# Fitting an antibody to a charged cupin surface

Charged side chains are costly to pull out of water, so a binder that covers them must offer hydrogen bonds or opposite charges in return. This site, on a cupin type-2 domain-containing protein from Caproiciproducens faecalis, mixes acidic, basic and nonpolar groups across its strands and loops.

Target: MEKIYKKMAQENWKDVVVNDRRVGVKIKNFEAEKANLRLQEIEYTGRDSKAHQHIHEQIVITIRGTMDMTIEDRVYHLEPGDFIAIPPDAMHYTRVTDPNGVNNLLIFIPKQDERY

Starting antibody Fv: VH: QVQLVESGGGVVQPGRSLRLSCAASGFTISKKSVHWVRQAPGKGLEWVAVMYGYNGDTDYVDSVKGRFTISRDNSKNTLYLQMNRLRAEDTAVYYCARGFVGSANNDPPGNTNYRNVWGQGTTVTVSS VL: DIQMTQSPSSLSASVGDRVTITCRASQGIYEYLGWYQQKPGKAPKRLIYAADNLDSGVPSRFSGSGSGTEFTLTISSVQPEDFVTYYCLQTYSPPLTFGGGTKVEIK

Predicted structure:
Amino acid sequence: MEKIYKKMAQENWKDVVVNDRRVGVKIKNFEAEKANLRLQEIEYTGRDSKAHQHIHEQIVITIRGTMDMTIEDRVYHLEPGDFIAIPPDAMHYTRVTDPNGVNNLLIFIPKQDERY
Amino acid sequence: QVQLVESGGGVVQPGRSLRLSCAASGFTISKKSVHWVRQAPGKGLEWVAVMYGYNGDTDYVDSVKGRFTISRDNSKNTLYLQMNRLRAEDTAVYYCARGFVGSANNDPPGNTNYRNVWGQGTTVTVSS
Amino acid sequence: DIQMTQSPSSLSASVGDRVTITCRASQGIYEYLGWYQQKPGKAPKRLIYAADNLDSGVPSRFSGSGSGTEFTLTISSVQPEDFVTYYCLQTYSPPLTFGGGTKVEIK
Repeated sequence: MEKIYKKMAQENWKDVVVNDRRVGVKIKNFEAEKANLRLQEIEYTGRDSKAHQHIHEQIVITIRGTMDMTIEDRVYHLEPGDFIAIPPDAMHYTRVTDPNGVNNLLIFIPKQDERY
Repeated sequence: QVQLVESGGGVVQPGRSLRLSCAASGFTISKKSVHWVRQAPGKGLEWVAVMYGYNGDTDYVDSVKGRFTISRDNSKNTLYLQMNRLRAEDTAVYYCARGFVGSANNDPPGNTNYRNVWGQGTTVTVSS
Repeated sequence: DIQMTQSPSSLSASVGDRVTITCRASQGIYEYLGWYQQKPGKAPKRLIYAADNLDSGVPSRFSGSGSGTEFTLTISSVQPEDFVTYYCLQTYSPPLTFGGGTKVEIK
């Protein structure tokens, strides 16, 4: 359901689980009319995330910390305030480079029903 | 089968121009970063330039900036390197290549997304 | 720009020897380093990606290690076909840069 407003500080974080294991990622979701938005916090692990692709364009805005984003054989170094748009169907993966982790805002376009 | 094939090399005089081609097959060239790497006779490998997948951004080694230009024709699945104002030090075998950055968490065997591929090379000789 | 210092520039070995080749980066590059083999008159072939991952079809006698600024390619038991030239490549930041190369020669 679309929202006009949500006070995200009052929402609970949800741990991301892959193959029954926590992967050091937690999220909060906001479903707007045309897009899904997500606050994301990733802990430092010193390892790459699993490479994947999806049909949505994914926009990432780094809010705190630093990370690397690899998109199709190019490494982008993200710092707070940086924007990156992952094209639809582009293979990508990430590595948190800040020992204190990273916080991102994610935007997925087009919108669709989400389970994380 | 993923493949790259260079062509267009030759012998040219200093100050002249030459255009190299890199024809891709087995993948869509606009969705991958494709690089040019050169090797002067008896010397090591030197990275020259890249055109990145999707948006087509480019980067060049300083020694060729302003003289070399990468372009891409998506309908022909081909990358080009326009080399202007050629110098003797540009004499080399020129390779096109992809897949330099790998991923440790790559998906099943046979996945071609991160496969390293080189062409056979094309020779450029700049001499008077 | 990130400079890659590869050493040695050449070495001599006998079949069966352990061979070690080193690359040092002028700044931290995490694991964004590959190792390449080049036979005379041929295009290079990737052996190792992301510092320590063996590429498909590469013999298990090849291995890579390191992170940050110092990286090593090891050939555990050199075979006749391994007496060729090797390069490292940093892929962290453009311009991408190769090491100067190491020619492995038969003793």

H: and L: mark the antibody's heavy and light chains, each numbered sequentially, and unprefixed residues belong to the target. Every structure and outcome here is a computational prediction, not a measurement.

Initially, CDR-H1 and CDR-H3 meet Glu72 and Asp73, CDR-H2 meets Arg74, and the light chain reaches Val75, His77 and Arg95. Each mutant is built from and compared with the working design, the best so far.

## 1. What comes of H:Phe100→Leu/L:Tyr32→Trp?

H:Phe100 in CDR-H3 hydrogen-bonds to Asp73 through its backbone, and L:Tyr32 in CDR-L1 rests against Val75. The mutant ranks far worse. It yields no reliable binding arrangement, so neither substitution can be singled out.

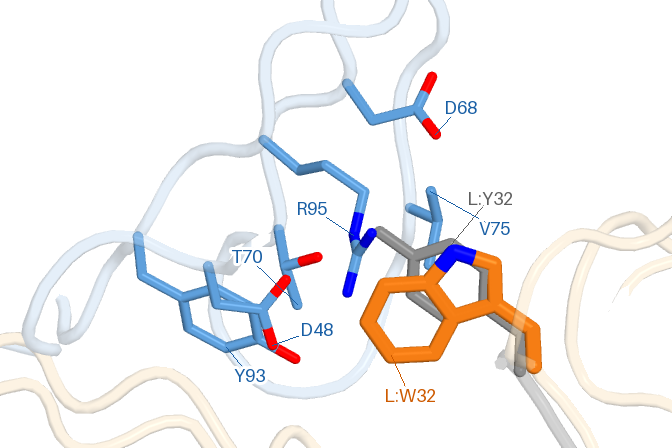
L:Tyr32→Trp is overlaid on the earlier pose near Thr70, Val75 and Tyr93, with the old side chain gray, the new one orange and target residues blue. In every panel, a dashed line is a polar contact in that particular model; the text goes by what most predictions agree on, which may be fewer bonds.

## 2. How does H:Val101→Gln/H:Ala104→Ser fare?

In CDR-H3, H:Val101 lies against Thr70 and Asp73, bonding to the latter through its backbone, while H:Ala104 grazes Asp48. The predicted effect is positive, and this becomes the working design.

H:Gln101 keeps those contacts and adds a hydrogen bond to Asp73's backbone. H:Ser104 bonds to Asp48 through both side chain and backbone. Polar groups probably suit these acidic loops better than hydrocarbon, though either substitution could supply the gain.

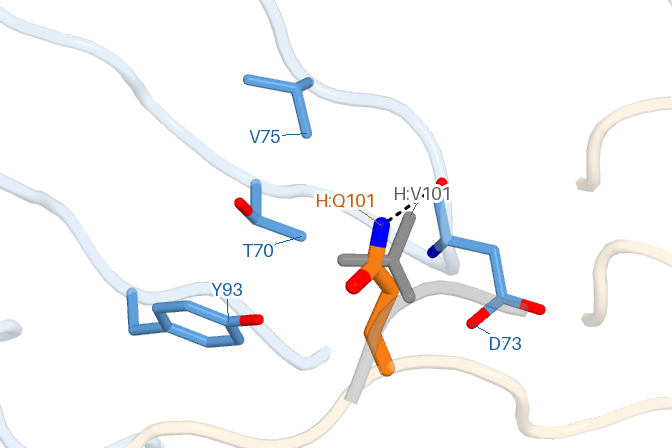
H:Val101→Gln is shown with Thr70, Asp73, Val75 and Tyr93.

## 3. What does H:Pro108→Phe do?

H:Pro108 in CDR-H3 has no lasting contact with the target. Predicted binding is essentially unchanged, and proline stays. The new ring leans on Lys50, but touching a flexible lysine may be worth little.

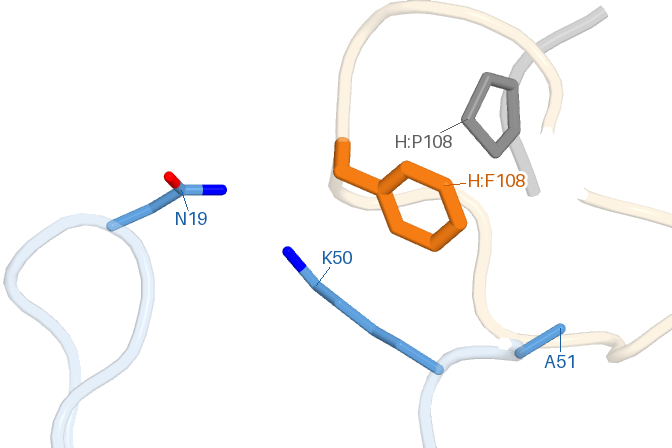
H:Pro108→Phe appears near Lys50 and Ala51, with the old binder overlaid on the new pose.

## 4. What follows from H:Tyr54→Met?

H:Tyr54 in CDR-H2 sits against Glu72, Pro87 and Ala90. The substitution is computed to be unfavorable. Methionine still reaches Pro87 and Ala90 but leaves Glu72, and a flexible chain may cover this patch less well than a flat ring.

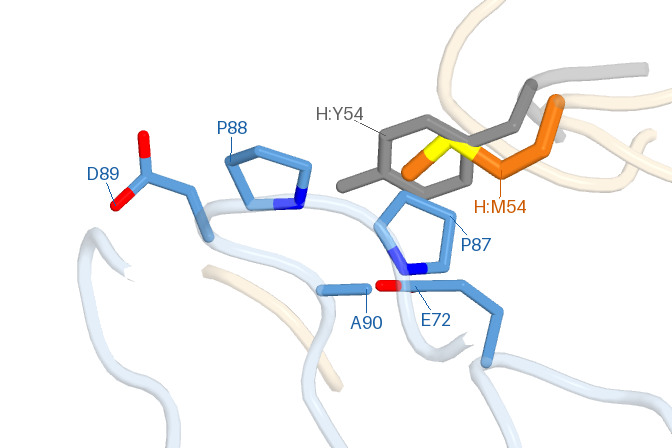
H:Tyr54→Met is shown beside Glu72, Pro87 and Ala90.

## 5. How does the interface respond to H:Ser33→Glu?

H:Ser33 in CDR-H1 hydrogen-bonds to Glu72's backbone and touches Asp73. This substitution is predicted to diminish binding sharply. No dependable pose emerges, plausibly because a longer, negative side chain crowds and repels the target's acidic pair.

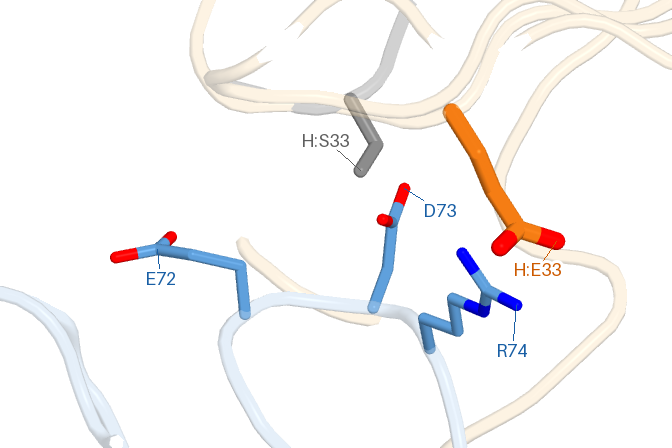
H:Ser33→Glu is shown with Glu72, Asp73 and Arg74.

## 6. What happens with H:Tyr54→Arg/H:Gly99→Gln?

H:Tyr54 covers Glu72, Pro87 and Ala90, and the backbone of H:Gly99 in CDR-H3 bonds to Asp73. Together the substitutions have a strongly negative predicted effect.

H:Arg54 forms a salt bridge with Glu72 and bonds to the backbones of Pro88 and Asp89. H:Gln99 bonds to Glu72's backbone, but glycine's bond to Asp73 disappears, as does H:Ser33's to Glu72. The new bonds apparently cannot offset losing the ring, filling glycine's space, or both.

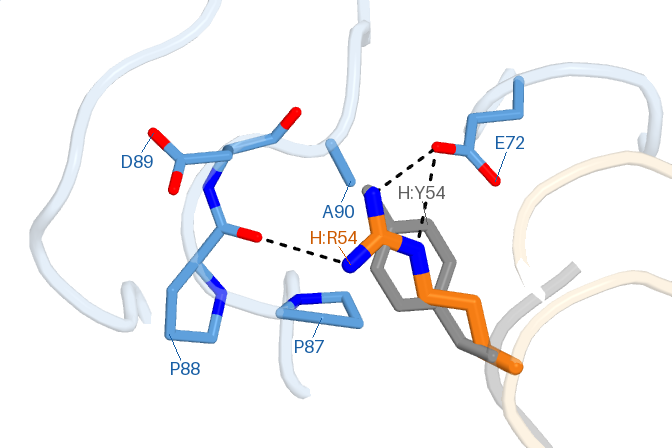
H:Tyr54→Arg is shown with Glu72, Pro88, Asp89 and Ala90.

## 7. What is the effect of H:Phe100→His?

H:Phe100 meets the target through its backbone bond to Asp73. With histidine, the design ranks much worse. The residue now only brushes Asp73, and H:Gln101's bond to that residue's backbone is lost too. The phenyl ring may help shape CDR-H3, a role a smaller, polar ring could fill less well.

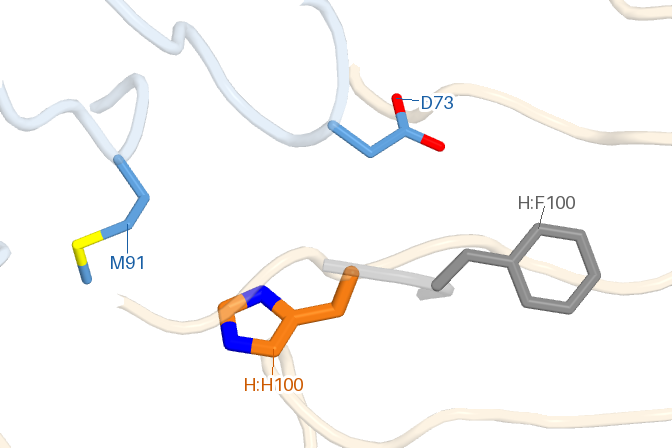
H:Phe100→His appears near Asp73 and Met91, with the old binder overlaid on the new pose.

## 8. How does L:Tyr92→Ile compare?

In the working design, L:Tyr92 of CDR-L3 hydrogen-bonds to Asp68 and lies across Asp68, Val75 and His77. Isoleucine is predicted to diminish binding. It retains only the His77 contact, and L:Tyr32 loses a bond to Thr70. Tyrosine's reach and hydroxyl probably both matter here.

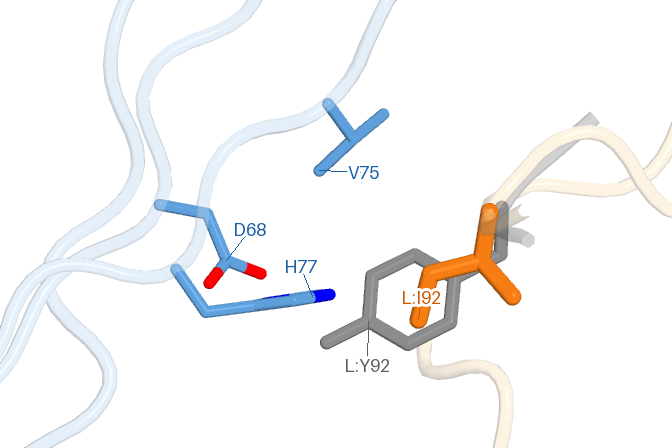
L:Tyr92→Ile is shown with Asp68, Val75 and His77.

## 9. What comes of L:Leu96→Trp?

L:Leu96 in CDR-L3 makes no consistent target contact. The mutant ranks better and becomes the working design. Tryptophan reaches Asp73, and H:Ser103 gains contact with Ala51. The larger ring likely fills spare room beside Asp73, outweighing a new approach of like charges between L:Glu31 and Asp48.

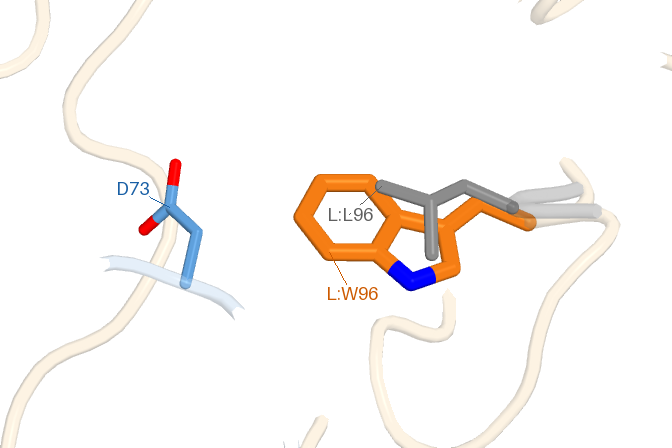
L:Leu96→Trp is shown beside Asp73.

## 10. How does H:His35→Asn/L:Tyr32→Leu fare?

H:His35 in CDR-H1 hydrogen-bonds to Asp73, while L:Tyr32 bonds to Thr70 and touches Val75 and Tyr93. The pair is computed to be highly unfavorable.

H:Asn35 loses touch with the target, and L:Leu32 keeps only Val75. H:Ser33 shifts its bonding from Glu72 to Asp73, and H:Gly99 lets go of Asp73. Both replacements may be too short, but their effects cannot be separated.

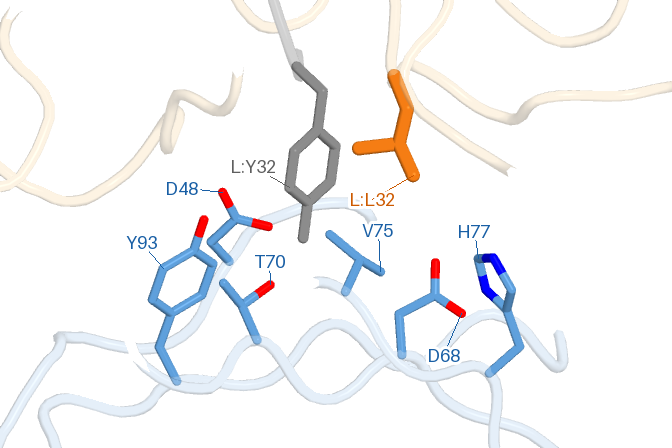
L:Tyr32→Leu is shown with Thr70, Val75 and Tyr93.

## 11. What does H:Asn106→Asp/H:Pro108→Phe do?

In CDR-H3, H:Asn106 skims Lys50, and H:Pro108 stays clear of the target. The ranking hardly moves, so neither substitution is kept. H:Asp106 bonds to Ala51's backbone, while H:Phe108 finds no stable partner. Lost contacts from H:Ser103 to Ala51 and from H:Asn105 to Ser49 may cancel any gain.

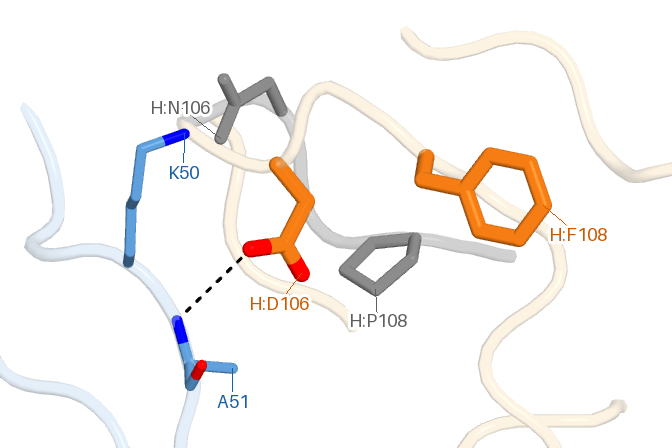
H:Asn106→Asp/H:Pro108→Phe is shown near Lys50 and Ala51.

## 12. What follows from H:Ser103→Phe/H:Asn111→Ser?

H:Ser103 bonds to Ser49's backbone and touches Ala51 and Tyr93, while H:Asn111, also in CDR-H3, rests on Met91. Here the predicted effect is negative.

H:Phe103 spreads onto Thr70, Glu72 and Met91 but gives up the Ser49 bond, and H:Ser111 leaves Met91. Backbone bonds from H:Gly102 to Tyr93 and from H:Ser104 to Asp48 also vanish. The bulky ring may displace the loop, though the shorter H:Ser111 could share the cost.

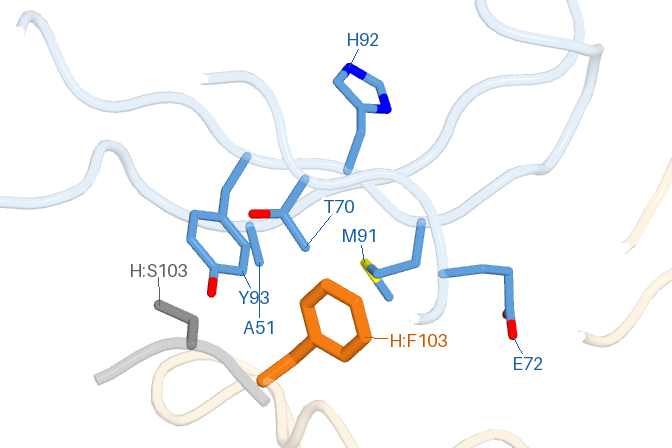
H:Ser103→Phe appears among Ala51, Thr70, Met91 and Tyr93, with the old binder overlaid on the new pose.

## 13. What happens with H:Asn106→Asp/H:Pro108→Leu?

H:Asn106 has only its glancing contact with Lys50, and H:Pro108 has no steady partner. The computed effect is neutral, and the working design stands. H:Asp106 again bonds to Ala51's backbone, while H:Leu108 stays off the target. This stretch seems peripheral, where a bond may merely replace one to water.

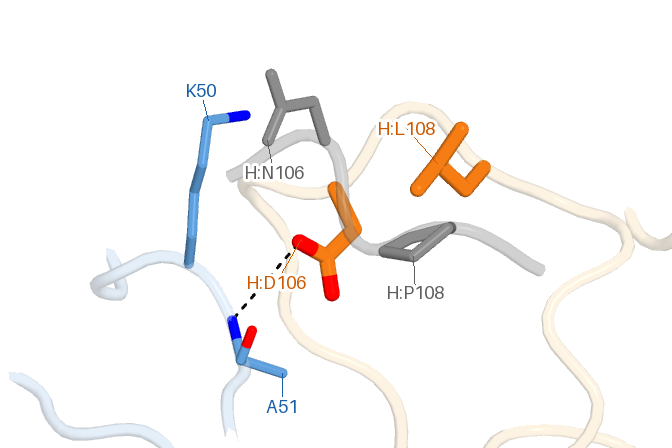
H:Asn106→Asp/H:Pro108→Leu is shown near Lys50 and Ala51.

## 14. How does H:Phe100→His/L:Tyr30→Glu compare?

H:Phe100 supplies its backbone bond to Asp73, and L:Tyr30 in CDR-L1 lies on Arg95 and Thr97. This mutant ranks worse.

H:His100 keeps the bond this time, but H:Gly99 loses its own to Asp73. L:Glu30 gains a salt bridge with Arg95 while nearing the like-charged Asp68. Since histidine alone was unfavorable in mutant 7, glutamate's contribution is unclear.

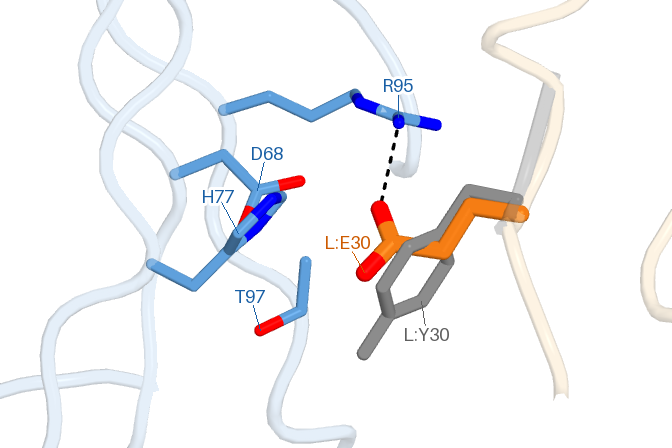
L:Tyr30→Glu appears near Asp68, Arg95 and Thr97, with the old binder overlaid on the new pose.

## What does this target want from a binder?

The best design is mutant 9, which carries H:Val101→Gln/H:Ala104→Ser/L:Leu96→Trp. It ranks better than the start, and its interface is predicted with confidence.

Final Fv: VH: QVQLVESGGGVVQPGRSLRLSCAASGFTISKKSVHWVRQAPGKGLEWVAVMYGYNGDTDYVDSVKGRFTISRDNSKNTLYLQMNRLRAEDTAVYYCARGFQGSSNNDPPGNTNYRNVWGQGTTVTVSS VL: DIQMTQSPSSLSASVGDRVTITCRASQGIYEYLGWYQQKPGKAPKRLIYAADNLDSGVPSRFSGSGSGTEFTLTISSVQPEDFVTYYCLQTYSPPWTFGGGTKVEIK

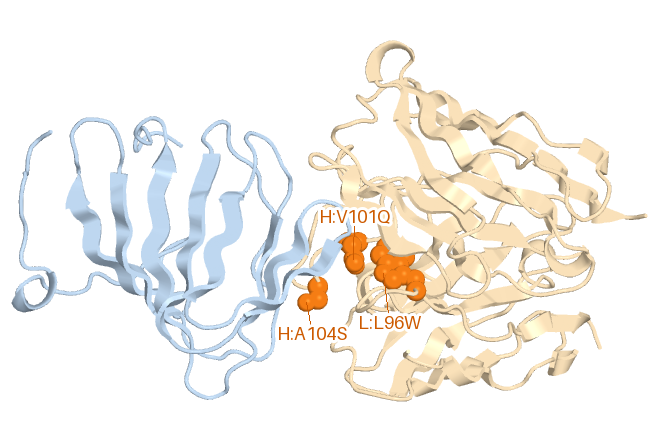
The final complex shows the target in pale blue, the binder in pale orange and side chains that differ from the start as orange spheres.

The predictions favor surrounding Asp73 with hydrogen bonds, from H:His35 and the backbone of H:Gly99, H:Phe100 and H:Gln101, with L:Trp96 packed alongside. The polar pair H:Gln101 and H:Ser104 suits the acidic loops. Salt bridges from H:Lys32 to Glu72, H:Asp57 to Arg74 and L:Glu31 to Arg95 persist, though these positions are untested.

Aromatic rings are favored at H:Tyr54, H:Phe100 and L:Tyr92. Evidence from paired substitutions also suggests keeping L:Tyr32 and leaving H:Gly99 and H:Ser103 small, while the changes tried at H:Asn106 and H:Pro108 make little difference.

The models argue against placing a long acidic side chain at H:Ser33, and against new contacts that come at the expense of the hydrogen bonds around Glu72 and Asp73.